Client: How does an antibody grip a helical surface where glutamates sit beside aromatic side chains? Covering the rings risks burying charges without partners. The target is a bacterial tRNA uridine(34) hydroxylase N-terminal domain-containing protein.

Target sequence: MEKQYRVLLYYQYVPIEDPETFTAEHLAFCKELGLLGRILVSAEGLNGTVSGTIEQTDKYMQALKEDPRFASMPIKIDEADGHAFKKCTSVIGMN

Starting Fv: VH: EVQLVESGGGLVKPGGSLRLSCAASGFTFSSYKMHWVRQAPGKGLEWVSSISDITGKTYYADSVKGRFTISRDNSGNSLFLQMNSLRVEDTAVYYCARPPKIFLIIPPSESPWNWGQGTLVTVSS VL: QSVLTQTPSASGTPGQRVTISCSGSRSNIGDMAVYWFQQFPGAAPQLLIYRNNKRPSGVPARFSGSKSDTSASLAISGLRSEDEAHYYCAAWDLDTLKWVFGGGTKVTVL

Here is the predicted structure of the unmutated complex.
């Protein structure tokens, strides 16, 4: 029995009013799901790369769909046979 | 108009059981993590248990682990707490709580954290 | 045995400023947003401050929140007799994946 992984790549220009709070809350969400990766957040949007199992990534994409800022954000999906990252990090992005 | 209404509290002897219910309305219940928080007479708030909307995983305070079971019925908009092997120290008002969703926009007219009115559980011989 | 540590009590006369502290760790107050609740005797808690320093509709401007490092503060300026209540802090904890609460502070108006 073998679990498959995905790597999700995405970005969106959209106002994020309080990017520090957003970053912390988003990190908590990813940790709860078990996702690993890097998500760069600014007042002008987000840019992320995360990996997880099929189930974890499906749930992550569904949650993004519920937020009007990200509901139509294109997500590139690549298959993988394991996690591409060692930890989950969400950081404030600079220019 | 988020509403959370707890029921099922009462007087029970040590070693007994009770089942608490929380009826939810005014929001999409299945999209929210739900919690039980209790308050013993004259004491502060103590988190008891939670259930994830995302994974369905359940979490318990050490003081209740193995004795209490949290569950939810998303189609019936209800949260439950099955309390077995009750002890005198479980005497408290039990609150149903809805904390905020992570990274969603919170409308100005809606409180991001909601509490029910509480239901009293008294464990006494 | 609350995870967050609050001073047990604070007092002031009407018109004074009262400050309540709440101490935690990096995994909760340090990294996560802080929430404050007001609880009157015999009533359920009510949200007073969310996401560190924001007030929900209907909460007077004399209530303000802040945090620095792993400590959070609630300030009540222009204290009124109706502010006599218990106040609780809370935050999500990234390590234990649960909400953690302070033990509460009773504010007395003299």
């Amino acid at each position: 029995m073998e679990k498959q992984y995905r790597v999700l790549l995405y970005y969106q220009y959209v106002p994020i009013e309080d990017p520090e709070t957003f970053t912390a809350e988003h990190l908590a969400f990813c940790k709860e799901l078990g996702l690993l990766g890097r998500i760069l957040v600014s007042a002008e949007g987000l840019n992320g790369t995360v990996s997880g199992t099929i189930e974890q990534t499906d749930k992550y994409m569904q949650a993004l769909k519920e937020d009007p800022r990200f509901a139509s954000m294109p997500i590139k999906i690549d298959e993988a046979d394991g996690h591409a990252f060692k930890k989950c990090t969400s950081v404030i992005g600079m220019n | 108009e988020v509403q959370l209404v707890e029921s099922g509290g009462g007087l029970v002897k040590p070693g007994g059981s009770l089942r608490l219910s929380c009826a939810a309305s005014g929001f999409t219940f299945s999209s929210y993590k739900m919690h039980w928080v209790r308050q013993a007479p004259g004491k502060g708030l103590e988190w008891v248990s939670s259930i994830s909307d995302i994974t369905g995983k359940t979490y318990y305070a050490d003081s209740v682990k193995g004795r209490f079971t949290i569950s939810r019925d998303n189609s019936g908009n209800s949260l439950f707490l099955q309390m077995n092997s009750l002890r005198v120290e479980d005497t408290a008002v039990y609150y149903c709580a809805r904390p905020p969703k992570i990274f969603l926009i919170i409308p100005p007219s809606e409180s991001p954290w909601n509490w029910g009115q509480g239901t009293l559980v008294t464990v006494s011989s | 045995q609350s995870v967050l540590t609050q001073t047990p009590s604070a007092s002031g006369t009407p018109g004074q400023r009262v400050t309540i502290s709440c101490s935690g760790s990096r995994s909760n107050i340090g990294d996560m947003a802080v929430y404050w609740f007001q609880q009157f005797p015999g009533a359920a808690p009510q949200l007073l401050i969310y996401r560190n320093n924001k007030r929900p509709s209907g909460v007077p401007a004399r209530f303000s929140g802040s945090k620095s490092d792993t400590s959070a503060s609630l300030a009540i300026s222009g204290l009124r007799s109706e502010d006599e209540a218990h106040y609780y802090c809370a935050a999500w904890d990234l390590d234990t994946l649960k909400w953690v609460f302070g033990g509460g502070t009773k504010v007395t108006v003299l």

Consultant: The starting design mixes charge pairing with nonpolar contact. VH K33, VH K101 and VL R51 form salt bridges with target E32, E66 and E25 respectively, while VH F103 lies against target F22, H26, F29 and L64. Numbering is sequential along each chain. Every structure and binding outcome here is computed rather than measured.

Client: With that as the template, how do you rate F to G at VH position 103 plus L to E at VH position 104?

Consultant: The mutant is predicted to roughly match the template, which stays. The ring's packing disappears, as does the leucine's contact with target D67, but the VH G103 backbone hydrogen bonds to target E25 and R69. Those bonds may help the loop manage without a ring.

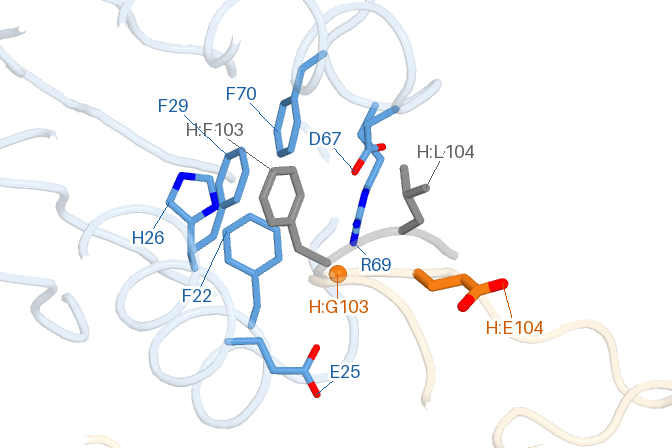
VH F to G at 103 and L to E at 104 (old side chains gray, new orange) beside target F22, F29 and D67 (blue). In every panel, a dashed line is a polar contact in that particular model; the description keeps to bonds found in a majority of the models.

Client: Will a mutant with K to I at position 33, I to A at 102 and P to R at 107, all in VH, bind worse?

Consultant: Yes, it is predicted to be worse. In the template, VH K33 pairs with target E32, VH I102 rests on target E25 and A28, and VH P107 has no lasting contact. The mutant cannot be placed reliably, so lost charge pairing and packing are only plausible causes.

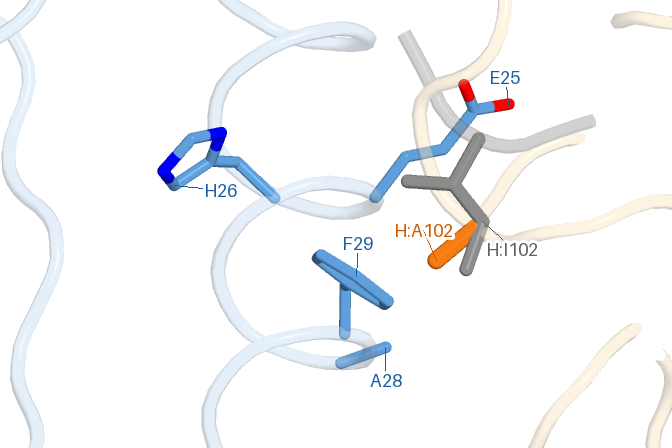
VH I to A at 102, near target E25 and A28.

Client: What would you anticipate from T to K at VH position 58 with A to S at VL position 33?

Consultant: A predicted improvement, so this becomes the template. The contacts don't explain it: VH position 58 has no stable partner before or after, and VL position 33 still only grazes target T21 and E25.

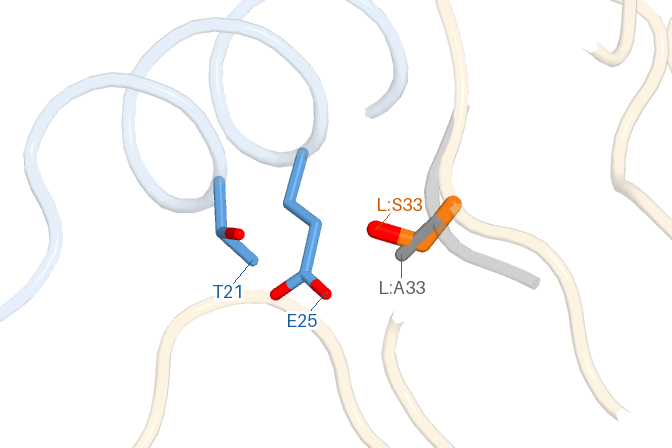
VL A to S at 33, near target T21 and E25.

Client: S to Y at VH position 52 with R to Y at VL position 51: good idea or bad?

Consultant: Bad; predicted binding drops sharply. VH S52 hydrogen bonds to target E32, and VL R51 lies on target T21 while pairing with E25. The mutant's placement is uncertain, but tyrosine lacks arginine's charge and may crowd the serine's space.

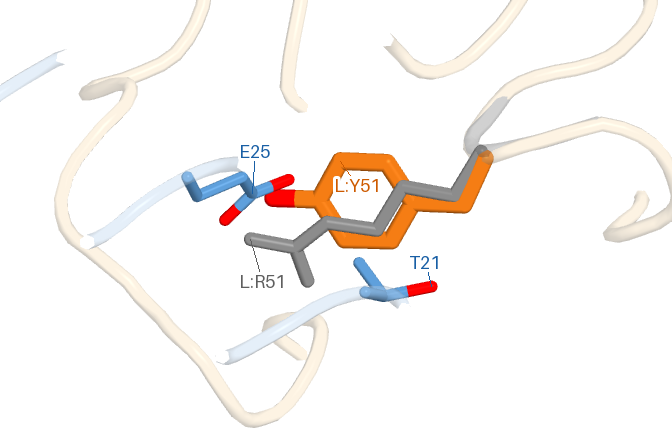
VL R to Y at 51, overlaid on the template's pose, with target T21 and E25.

Client: Evaluate K to Y at VH position 33 with R to H at VL position 51.

Consultant: It is expected to fall far short of the template. No dependable binding arrangement emerges. Both replacements are largely neutral, so the likely cost is losing the salt bridges to target E32 and E25 together.

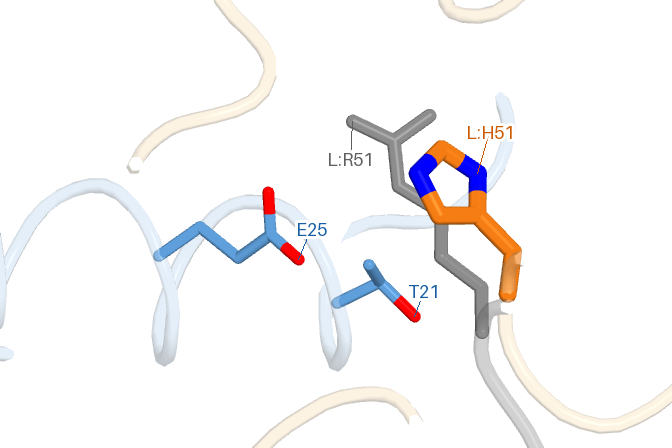
VL R to H at 51, near target T21 and E25.

Client: Does F to I at VH position 103 with I to V at VH position 105 weaken binding?

Consultant: Yes, according to the prediction. In this template, VH F103 nestles among target F22, E25, H26 and F29, and VH I105 leans on target R69. The new side chains might disturb that fit, though the mutant's geometry is too uncertain to tell.

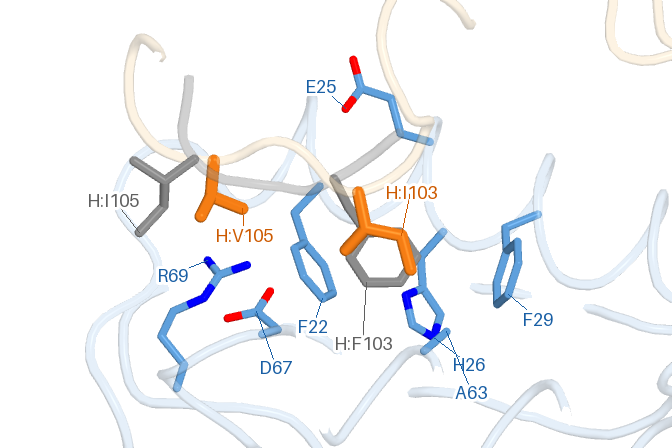
VH F to I at 103 and I to V at 105, with target F22, F29 and R69.

Client: What do you expect from Y to K at VH position 59 with I to D at VH position 105?

Consultant: A decline in modelled binding. VH Y59 has no persistent contact, whereas VH I105 touches target R69. Aspartate might seem a natural partner for arginine, but arginine also offers a nonpolar stem, which isoleucine may suit better. Without a trustworthy mutant structure, neither replacement can be singled out.

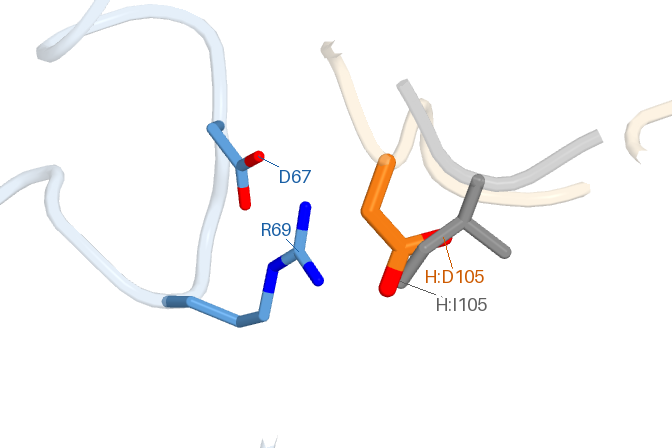
VH I to D at 105, near target D67 and R69.

Client: F to L at VH position 103, M to Q at VL position 32 and S to D at VL position 33: good idea or bad?

Consultant: Bad; computed binding falls steeply. The ring goes, along with a methionine lying across target A24, E25 and A28. VL D33 would also bring negative charge near target E25. Repulsion is plausible, but the complex is poorly defined and the causes are entangled.

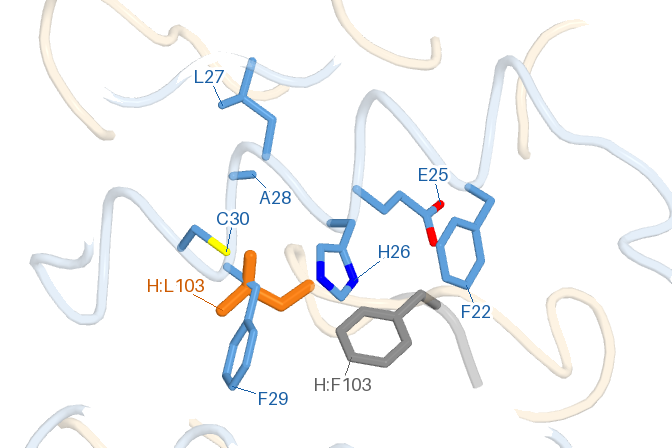
VH F to L at 103, overlaid on the template's pose, with target F22, H26 and F29.

Client: How does I to W at VH position 54 with D to F at VL position 31 compare with the template?

Consultant: It is predicted to be about level, so the template stays. VH W54 keeps touching target L33 and K59 and reaches E55, but loses target F29 and the backbone hydrogen bond to K59. VL F31 covers target A24 and L27, where aspartate only brushes A24. An unfavorable approach of VH D53 to target E32 also disappears. Gains and losses may cancel.

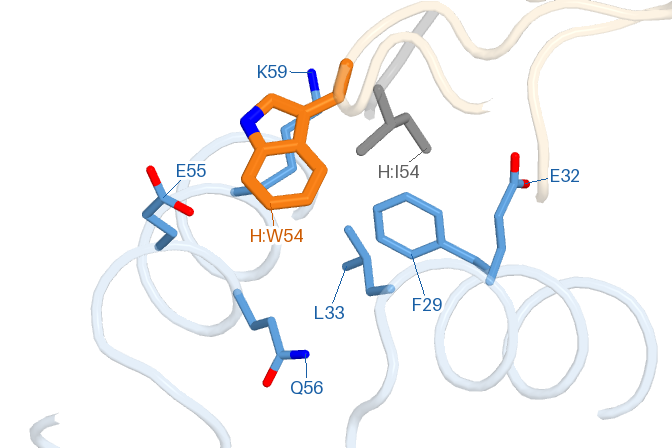
VH I to W at 54, among target F29, L33, E55 and K59.

Client: Will F to Y at VH position 103 with K to R at VL position 54 bind worse?

Consultant: Yes, much worse in the prediction. Tyrosine adds a hydroxyl among the target's rings, where it may lack a partner, while the replaced VL K54 only skims target D18. No reliable structure shows which of these conservative replacements matters.

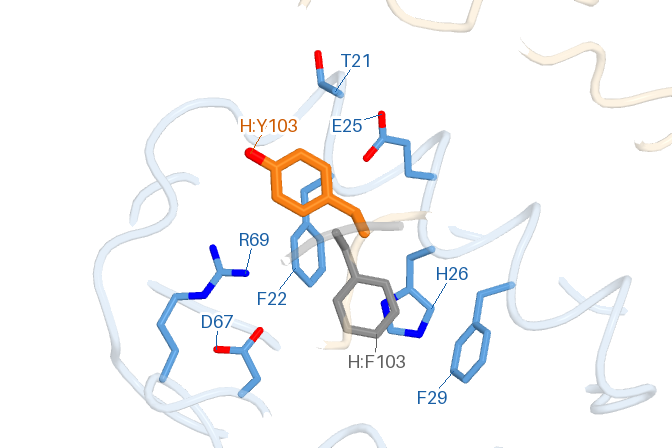
VH F to Y at 103, among target F22, H26 and F29.

Client: What would you anticipate from F to M at VH position 103, D to Y at VL position 31 and R to L at VL position 51?

Consultant: A predicted decline. VL D31 has little contact to lose, but the aromatic ring goes, and leucine cannot keep the salt bridge to target E25. The mutant's contacts are unresolved, though the result fits a need for that charge.

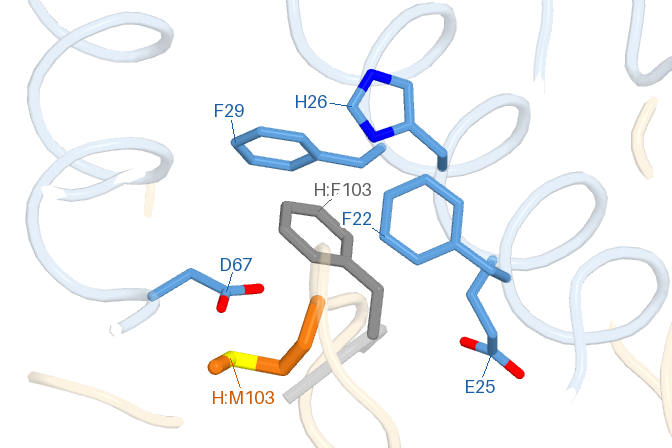
VH F to M at 103, beside target F22, E25 and F29.

Client: S to N at VH position 52 with F to W at VH position 103: good idea or bad?

Consultant: Bad on this template; predicted binding drops. Both side chains grow, one beside target E32 and one against the aromatic patch. With no convincing placement for the mutant, the cause stays open.

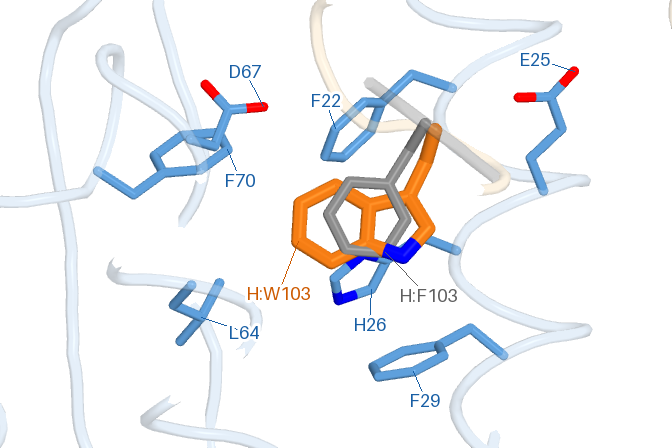
VH F to W at 103, with target F22, H26, F29 and L64.

Client: Evaluate L to Q at VH position 104 with M to Q at VL position 32.

Consultant: It is predicted to outperform the template by a wide margin, and takes its place. VL Q32 gives up methionine's contacts with target E25 and A28, but stays on A24 and hydrogen bonds to its backbone. VH Q104 leaves target D67 and just brushes E25. Elsewhere, VL K54 gains a salt bridge to target D18 and VL L94 meets target L27 and K31, while VH K101 loses target E66. The grip seems to shift toward VL. Since VL Q32 also appears in an earlier mutant that fares badly, the accompanying replacements evidently matter.

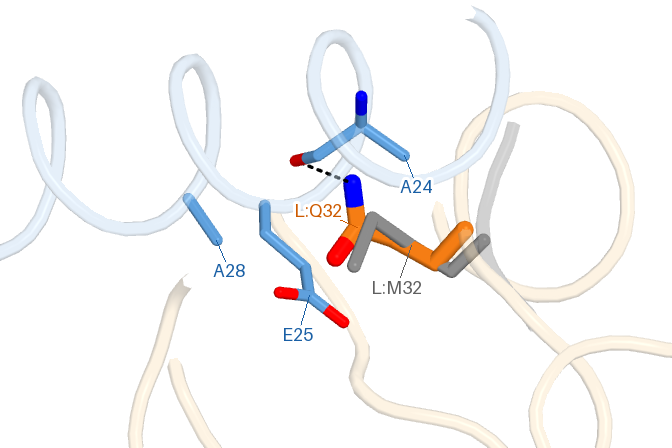
VL M to Q at 32, near target A24, E25 and A28.

Client: Will I to P at VH position 102, S to T at VL position 33 and W to F at VL position 92 make binding worse?

Consultant: No, predicted binding is better, and this becomes the template. VH P102 keeps isoleucine's contacts with target E25 and F29 and may stiffen the loop. Where serine only grazes target T21, VL T33 sits against T21 and E25 and hydrogen bonds to E25, as VL Y35 now does too. VL F92 settles onto target A28 and E32, whereas tryptophan hardly reaches A28. VH T55 takes over target L33 from VH I54, and VL L94 loses target K31. Better partnering of the glutamate plausibly helps, but no replacement is isolated.

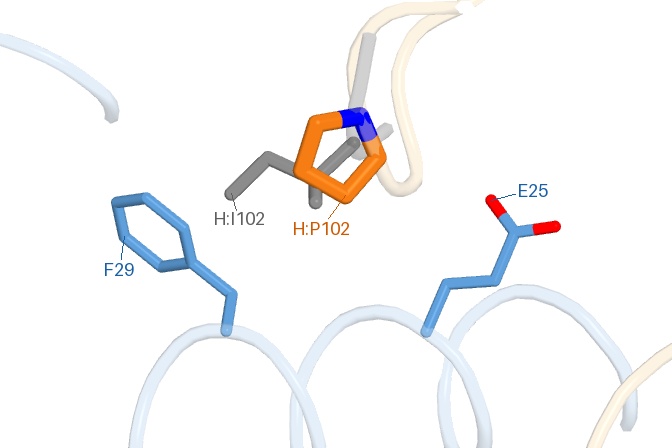
VH I to P at 102, beside target E25 and F29.

Client: What do you expect from Y to H at VL position 35 with R to G at VL position 51?

Consultant: A decline in computed binding. Target E25 loses its salt bridge and its hydrogen bonds from VL positions 35 and 33. VL H35 finds no stable partner, and VL G51 scarcely reaches target T21. Stripping the carboxylate of those partners is the likely cost.

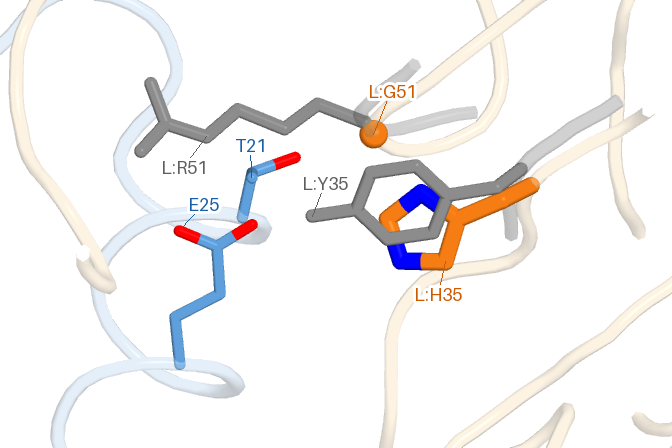
VL R to G at 51 and Y to H at 35, with target T21 and E25.

Client: On the current template, S to N at VH position 52 with F to W at VH position 103: good idea or bad?

Consultant: Neither, really; predicted binding holds steady and the template stays. VH N52 hydrogen bonds to target E32, which serine no longer does here. VH W103 keeps phenylalanine's contacts and adds target A63, L64, D67 and F70, but VL Y35 loses its bond to target E25. The same pair is unfavorable on the earlier template, so tolerance appears to depend on the surrounding interface.

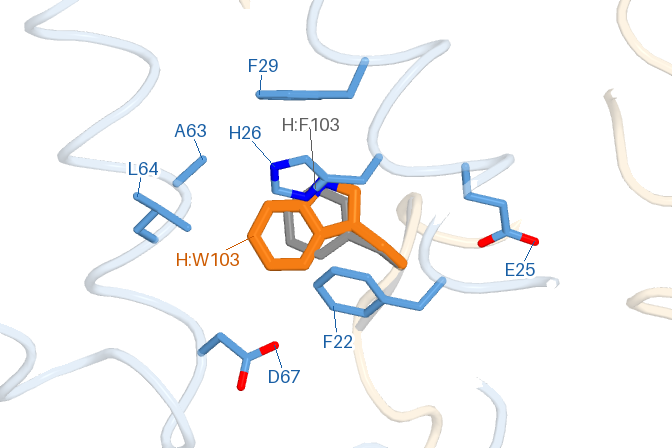
VH F to W at 103, with target F22, F29, A63, L64 and D67.

Client: Which design is best overall?

Consultant: The current template, predicted to bind far better than the start, with a confidently modelled interface. VH carries T to K at 58, I to P at 102 and L to Q at 104. VL carries M to Q at 32, A to T at 33 and W to F at 92.

Final sequences: VH: EVQLVESGGGLVKPGGSLRLSCAASGFTFSSYKMHWVRQAPGKGLEWVSSISDITGKKYYADSVKGRFTISRDNSGNSLFLQMNSLRVEDTAVYYCARPPKPFQIIPPSESPWNWGQGTLVTVSS VL: QSVLTQTPSASGTPGQRVTISCSGSRSNIGDQTVYWFQQFPGAAPQLLIYRNNKRPSGVPARFSGSKSDTSASLAISGLRSEDEAHYYCAAFDLDTLKWVFGGGTKVTVL

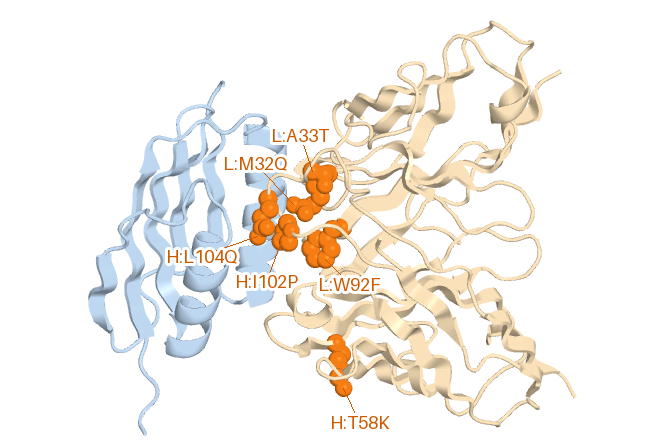
The final complex, with the target pale blue, the binder pale orange and side chains that differ from the start as orange spheres.

Client: So what does this target want from a binder?

Consultant: The predictions favor partners for its acidic residues: positive charges at VL R51, VH K33 and VL K54 for target E25, E32 and D18 respectively, plus hydroxyls at VL T33 and Y35 around target E25. The favored design also offers an amide at VL Q32 to the backbone of target A24, with nonpolar packing from VH I54, P102 and I105 and VL F92.

Phenylalanine at VH 103 suits the aromatic patch, although glycine and tryptophan are each tolerated in one setting. The predictions argue against removing the glutamates' positive partners and, more tentatively, against aspartate at VL 33 or VH 105. Extra aromatic bulk brings no clear predicted gain. Because every mutant combines replacements, these preferences for single positions remain inferences.